# Mutations in a minibinder against a Fodinibius plasmid stabilization protein

Target, a plasmid stabilization protein from Fodinibius: MVIKWTINAQENIRSIRDYLEGEKVHQDTISEVIGDIINVPARLKEHPKSGRKLPELDQENFREIFHNKYRIIYFLPEETPEIIYILNVIHGRQNIQPFLSHIWQRFLN

Starting binder, 68 residues: SNKLSEKEMSKVIEKFRESVLSTFRKKLEELIKSGASEEEIKKARKVIENLEKDDDFQEYMSEFFGLQ

Here is the predicted structure of the unmutated complex.
Amino acid sequence: MVIKWTINAQENIRSIRDYLEGEKVHQDTISEVIGDIINVPARLKEHPKSGRKLPELDQENFREIFHNKYRIIYFLPEETPEIIYILNVIHGRQNIQPFLSHIWQRFLN
Amino acid sequence: SNKLSEKEMSKVIEKFRESVLSTFRKKLEELIKSGASEEEIKKARKVIENLEKDDDFQEYMSEFFGLQ
Repeated sequence: MVIKWTINAQENIRSIRDYLEGEKVHQDTISEVIGDIINVPARLKEHPKSGRKLPELDQENFREIFHNKYRIIYFLPEETPEIIYILNVIHGRQNIQPFLSHIWQRFLN
Repeated sequence: SNKLSEKEMSKVIEKFRESVLSTFRKKLEELIKSGASEEEIKKARKVIENLEKDDDFQEYMSEFFGLQ
């Protein structure tokens, strides 16, 4: 079982680190926050369905785990996956409903 | 490597298209059952048709997910 991180998910991690540095958070705290986000998905190797279905979509393949204030959004390509894809890491106040609305508007015309 | 291949990226994006379509089709069914206006129903059908036929969905979603 392998966990792969999308380019966007890696950029999300960099953005979180950059934000915390700009807020003058101590490096030890930044390292702990980033380390937790990177390491929490490891539990999916043994329990790939332990995250909940993404509430914004009606599909079992898109799931999330919630850690601290962050949503770690992942994709299971099949029922018994050999690979799990981390798609995004977003702040818990964010959701994808505005994104779904954006898709709706894009394809309206 | 741990980077997504172009083939893996396409698979993720196509599954995401399917899930968005499923979500939007359920919305359309609810609009019909609730007696929504003909204009609102027409718009919903158009969104679904365009999403089903769009050749550029892969590129559009590549920017959102950064799956390149």

The target site combined a strand surface bearing Phe62, Phe75, Tyr85 and Leu87, a loop spanning Leu57 to Gln59, and a helical stretch from Phe99 to Leu108. The binder's first helix ran across these regions, while its second and third lay mainly against the helical stretch. All structures were modelled, and every statement about binding is a prediction from the modelled interface, not a measurement. Each trial mutated the best design so far, called the baseline.

## Trial 1: K15I, F57L, F65K

Together, K15I, F57L and F65K were predicted to impair binding severely. Binder Lys15 had rested against target Asn61, Phe62 and Phe75, while the two phenylalanines had met target Phe107 and Leu87. The mutant could not be placed reliably, so the cause remained unclear.

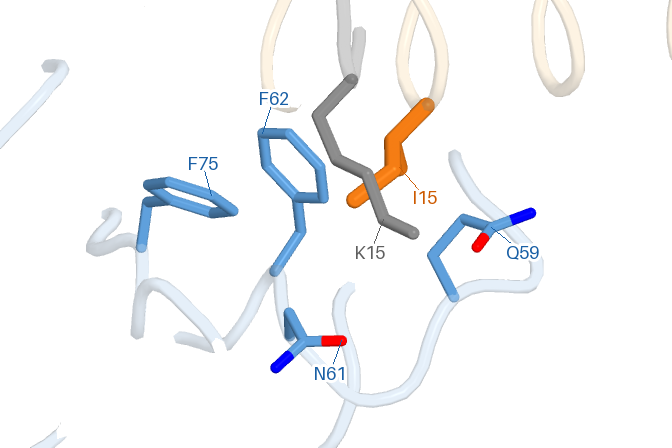
K15I is shown with the old side chain in gray, the new one in orange, and target Gln59, Asn61, Phe62 and Phe75 in blue. Here and below, any dashes link polar atoms that lie close in one sampled model; the text goes by what most predictions agree on, which may be fewer bonds.

## Trial 2: K15A, K46E, F64L

The mutations K15A, K46E and F64L were predicted to impair binding. Binder Ala15 kept target Phe75 but no longer reached Asn61 or Phe62, and binder position 46 lost target Leu108 and Asn109. Binder Leu64 still met target Phe99. Reduced packing was a plausible cause, and the starting design remained the baseline.

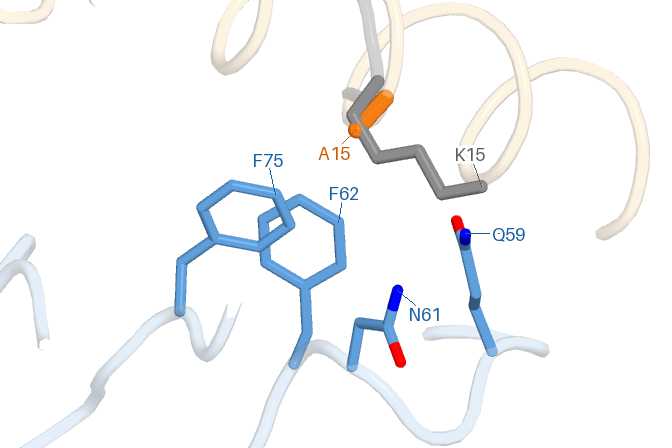
K15A is shown beside target Gln59, Asn61, Phe62 and Phe75.

## Trial 3: F16L, V20Y, T23Y, A44V

A large impairment of binding was predicted for F16L, V20Y, T23Y and A44V. Binder Phe16 had sat among target Leu57, Phe62, Phe99 and Ile103, with binder Val20 also against target Ile103. Shrinking one side chain while enlarging others may have spoiled this fit, but no dependable pose emerged to show it.

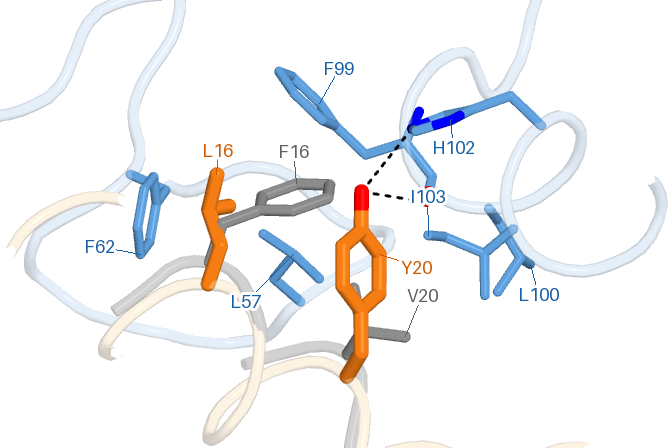
V20Y and F16L are shown among target Leu57, Phe62, Phe99 and Ile103.

## Trial 4: E8D, K11M, T23V

The first-helix mutations E8D, K11M and T23V were predicted to improve binding and were carried forward. Binder Met11 reached target Pro77, where lysine had lacked a steady partner. Binder Asp8 kept the hydrogen bond to target Tyr85 but not the salt bridge to target Lys4, and binder position 23 lost its bond to the backbone of target Asp58. New nonpolar packing, including binder Val20 on target Leu100, may have outweighed these polar losses.

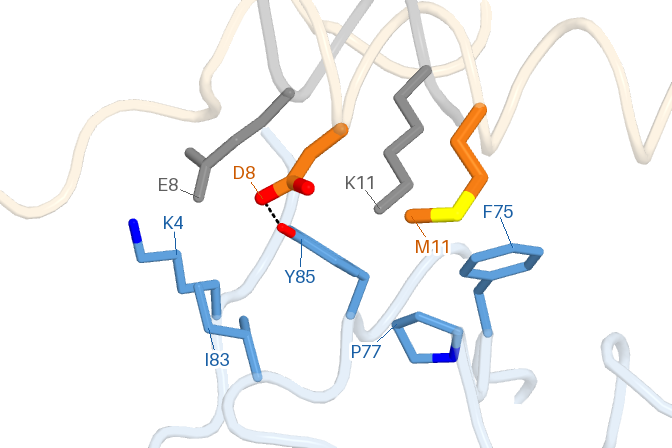
E8D and K11M are shown with target Lys4, Phe75, Pro77 and Tyr85.

## Trial 5: K15W, K46L, G66Y

With K15W, K46L and G66Y, predicted binding was essentially unchanged, and the baseline stood. Binder Trp15 extended beyond target Phe62 and Phe75 to Gln59, Asn61 and Glu78. Possibly offsetting this, binder Met11 lost target Pro77 and binder Leu46 only grazed target Phe107 and Leu108. Binder Tyr66 found no lasting partner.

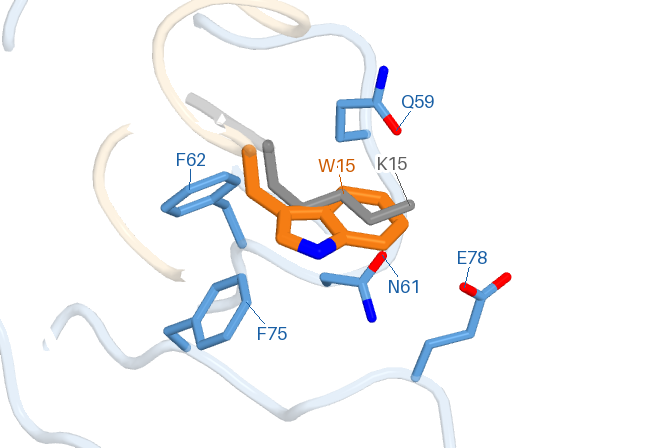
K15W is shown against target Gln59, Asn61, Phe62, Phe75 and Glu78.

## Trial 6: D8E, M11K, S19I

The reversions D8E and M11K, combined with S19I, were predicted to impair binding. Binder Glu8 lost the hydrogen bond to target Tyr85, and binder Lys11 met target Glu79 instead of Pro77. Binder Ile19 touched target Gln59 and Phe62 but gave up serine's hydrogen bond to the backbone of target Asp58.

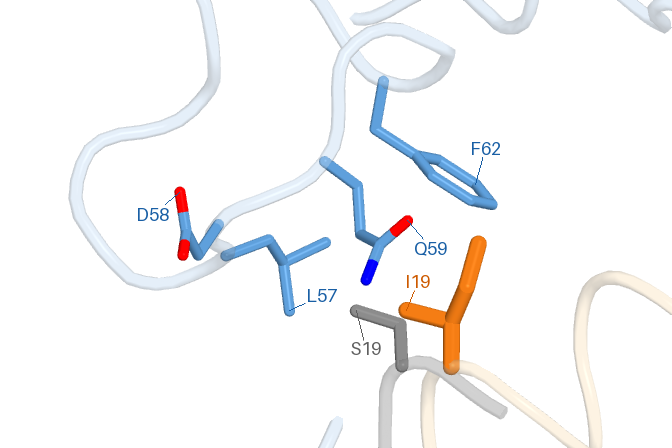
S19I is shown near target Leu57, Asp58, Gln59 and Phe62.

## Trial 7: K3L, K15Y, S19G

Improved binding was predicted for K3L, K15Y and S19G, which entered the baseline. Binder Tyr15 lay against target Asn61, Phe62 and Phe75, a plausible setting for an aromatic ring. Binder Leu3 traded a backbone hydrogen bond to target Lys4 for contact with target Ile7. Binder Gly19 only skimmed the target loop, suggesting that serine's hydrogen bond there was dispensable.

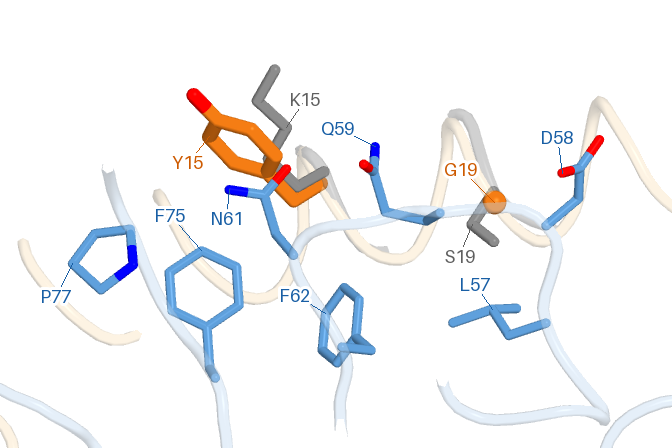
K15Y and S19G are shown with target Leu57, Asp58, Gln59, Asn61, Phe62 and Phe75.

## Trial 8: I13V, E49S, D56N, L67Q

The set I13V, E49S, D56N and L67Q was predicted to improve binding and was retained. None of these positions steadily touched the target before or after, so their contacts did not explain the gain. Elsewhere, binder Leu4 and Met11 gained target Trp5 and Glu79, respectively, and binder Asp8 formed a salt bridge with target Lys4.

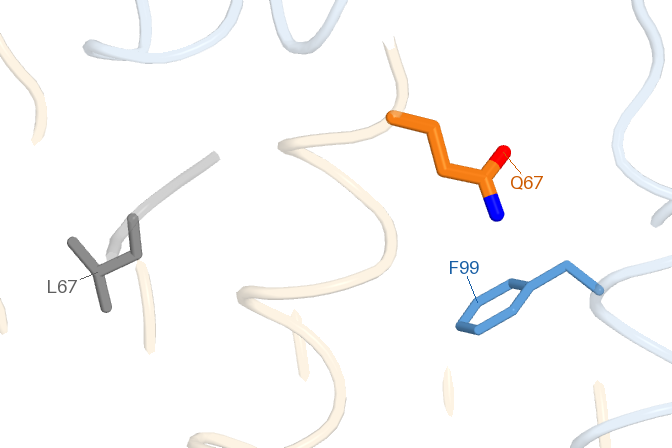
L67Q is shown with target Phe99, the old binder being laid onto the new pose.

## Trial 9: V12I, G19R, Y60W

Introducing V12I, G19R and Y60W was predicted to impair binding greatly. Binder Arg19 hydrogen-bonded to target Gln59, but binder Ile12 exchanged target Phe62 for Tyr85. Binder Trp60 lost tyrosine's contact with target Phe99 and its hydrogen bond to target His102. Each mutation added bulk, which may have disturbed a close fit.

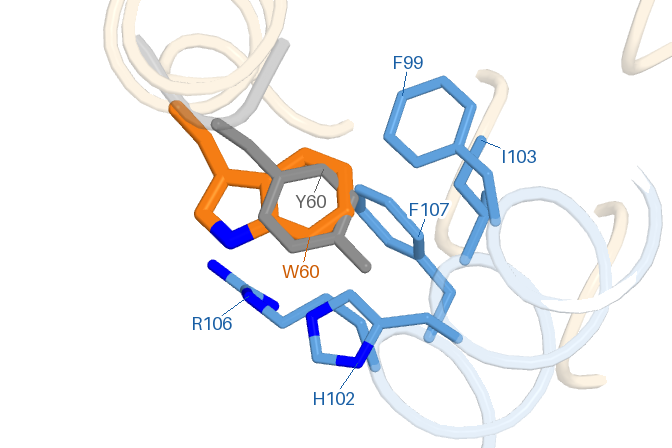
Y60W is shown beside target Phe99, His102, Ile103, Arg106 and Phe107.

## Trial 10: S1M, V20Y, F24H

For S1M, V20Y and F24H, the prediction was sharply impaired binding. Binder Met1 gained contacts, and binder Tyr20 hydrogen-bonded to the target backbone at Leu100 and Trp104. However, binder His24 lost target Ile103, and binder Lys27 and Ala44 lost target Trp104. The larger tyrosine may have displaced its neighbours from the target helix.

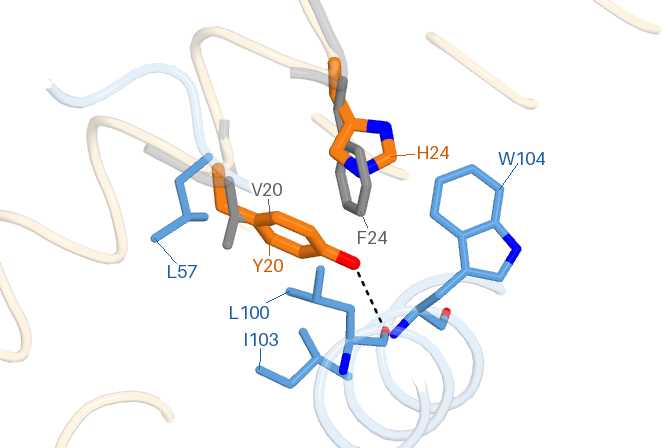
V20Y and F24H are shown with target Leu57, Leu100, Ile103 and Trp104.

## Trial 11: D8W, Y15T, G19Y

The combination of D8W, Y15T and G19Y was predicted to impair binding severely, and it gave no trustworthy pose. It removed the carboxylate that had paired with target Lys4 and the ring that had covered target Phe62 and Phe75, while adding bulk beside the target loop. Any of these could have contributed.

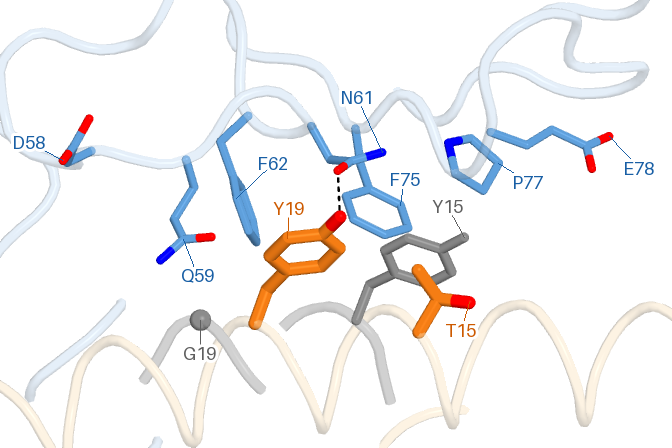
Y15T and G19Y are shown near target Asp58, Gln59, Phe62 and Phe75.

## Trial 12: L3I, G19Q, F64Y

With L3I, G19Q and F64Y, binding was predicted to be greatly impaired. Binder Gln19 pressed against target Leu57, Gln59 and Phe62, while binder Val12 lost target Phe62, perhaps through crowding. Binder Tyr64 gave up target Ile96 and hydrogen-bonded to target His102. Binder Ile3 made no consistent contact.

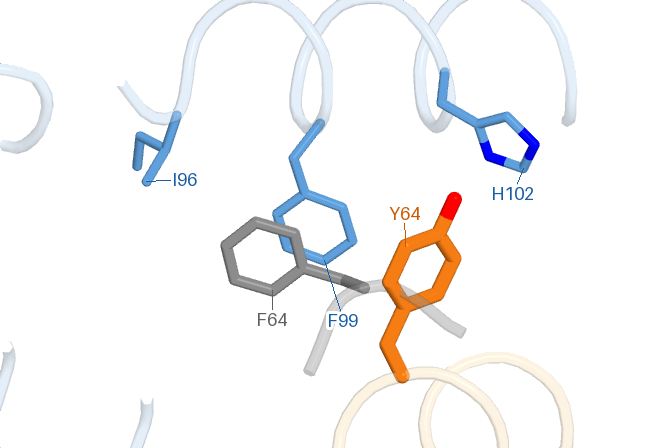
F64Y is shown with target Ile96, Phe99 and His102.

## Trial 13: M9F, D55E, Y60F

The mutations M9F, D55E and Y60F left predicted binding about the same and were not kept. Binder Phe60 preserved the packing against target Phe99, His102, Ile103 and Arg106 without tyrosine's hydrogen bond, suggesting that the ring mattered more than the hydroxyl. Neither binder Phe9 nor Glu55 engaged the target steadily.

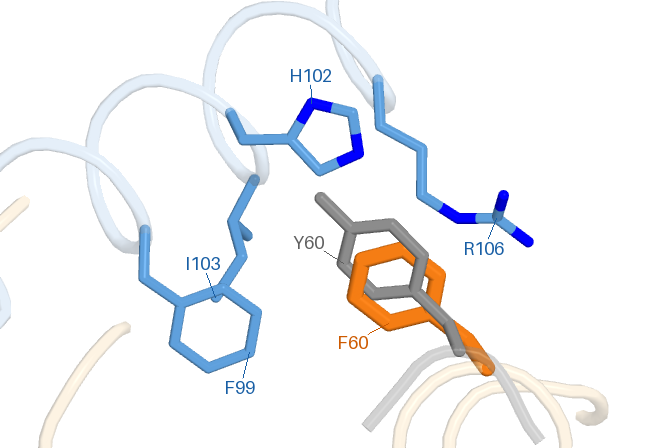
Y60F is shown against target Phe99, His102, Ile103 and Arg106.

## Trial 14: N2L, F16K, V23H

Strongly impaired binding was predicted for N2L, F16K and V23H. Binder Lys16 kept target Phe62 but lost Leu57, Ile96 and Phe99, and its charge was probably ill suited to this hydrophobic patch. Binder position 2 also lost its backbone pairing with target Trp5, and binder position 23 shifted from target Leu57 and Asp58 to Leu100.

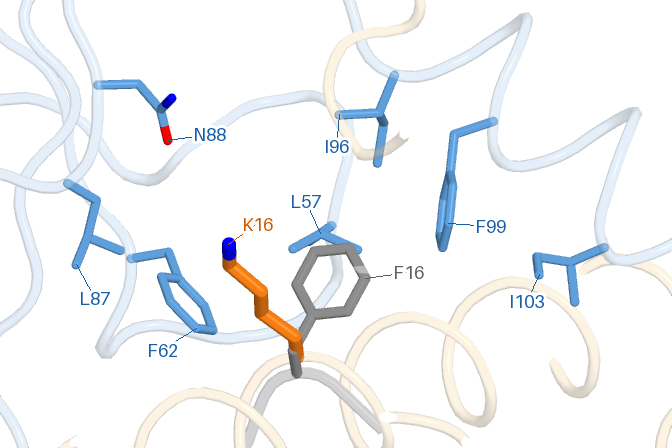
F16K is shown among target Leu57, Phe62, Leu87, Ile96 and Phe99.

## Trial 15: Y15W, V47T, G66H

Together, Y15W, V47T and G66H were predicted to impair binding. Binder Trp15 still covered target Phe62 and Phe75 but lost target Pro77 and the hydrogen bond to target Glu79. Binder Thr47 kept valine's partners, target Trp104, Phe107 and Leu108, though a hydroxyl among them may have been costly. Binder His66 had no stable contact.

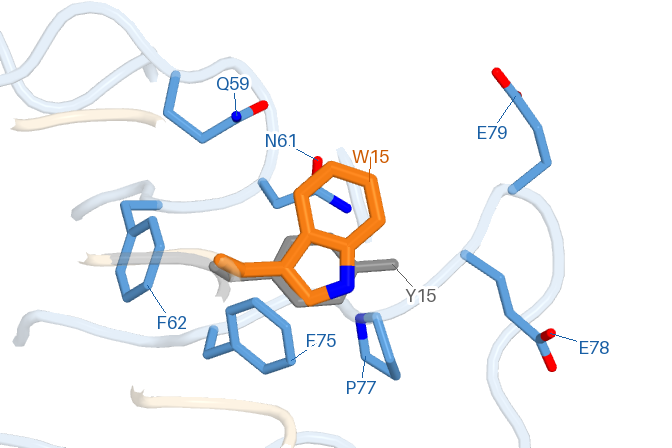
Y15W is shown with target Phe62, Phe75, Pro77 and Glu79.

## Trial 16: K43G, V47A, F64I

The set K43G, V47A and F64I was predicted to impair binding. Binder Gly43 only brushed target Leu108, where lysine had packed, and binder Ile64 kept target Phe99 but lost Ile96. Binder Ala47 retained valine's partners with less surface. The smaller side chains probably filled the interface less completely.

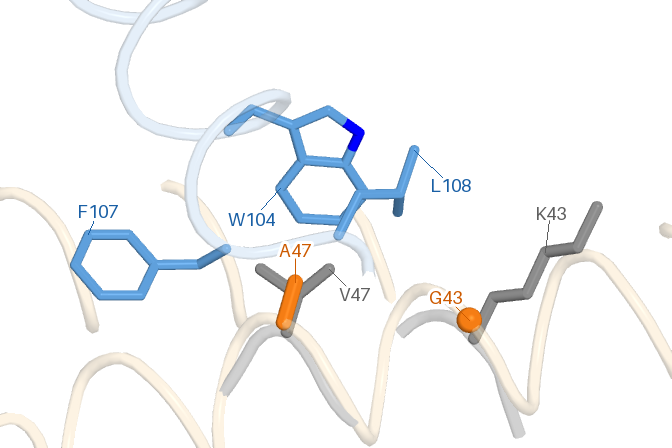
V47A and K43G are shown beside target Trp104, Phe107 and Leu108.

## The final design and the target's preferences

The best design came from trial 8 and was predicted to bind far better than the start. It carried K3L, E8D, K11M, I13V, K15Y, S19G, T23V, E49S, D56N and L67Q.

Final binder: SNLLSEKDMSMVVEYFREGVLSVFRKKLEELIKSGASEEEIKKARKVISNLEKDDNFQEYMSEFFGQQ

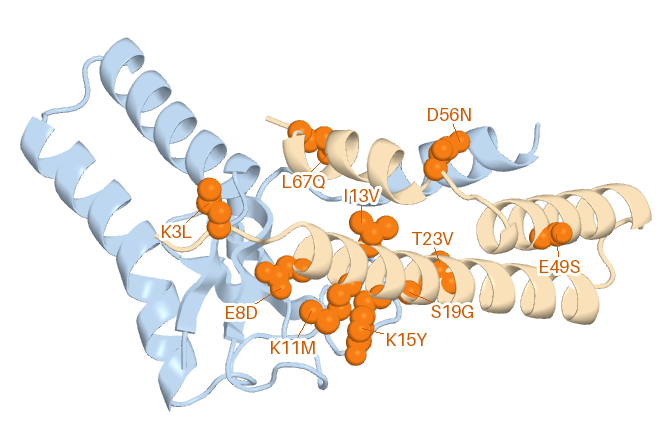
The final complex is shown with the target in pale blue, the binder in pale orange, and side chains that differ from the start as orange spheres.

Because mutations always came in groups, preferences at single positions were inferred. On the binder's first helix, the predictions favored Phe16 in the hydrophobic patch around target Phe62 and Phe99. They also favored binder Tyr15 and Met11 over target Phe75 and Pro77, and binder Asp8 beside target Lys4 and Tyr85. Farther along, they favored compact binder residues, Gly19, Val20 and Val23, followed by the aromatic Phe24.

Against the target's helical stretch, the predictions favored a nonpolar valine at binder position 47, tyrosine or phenylalanine at 60, and phenylalanine at 64. They disfavored bulky side chains at binder positions 19 and 20, even those forming new hydrogen bonds, as well as a charge at 16, small residues at 15, a smaller or polar residue at 47, and loss of the ring at 16 or 64.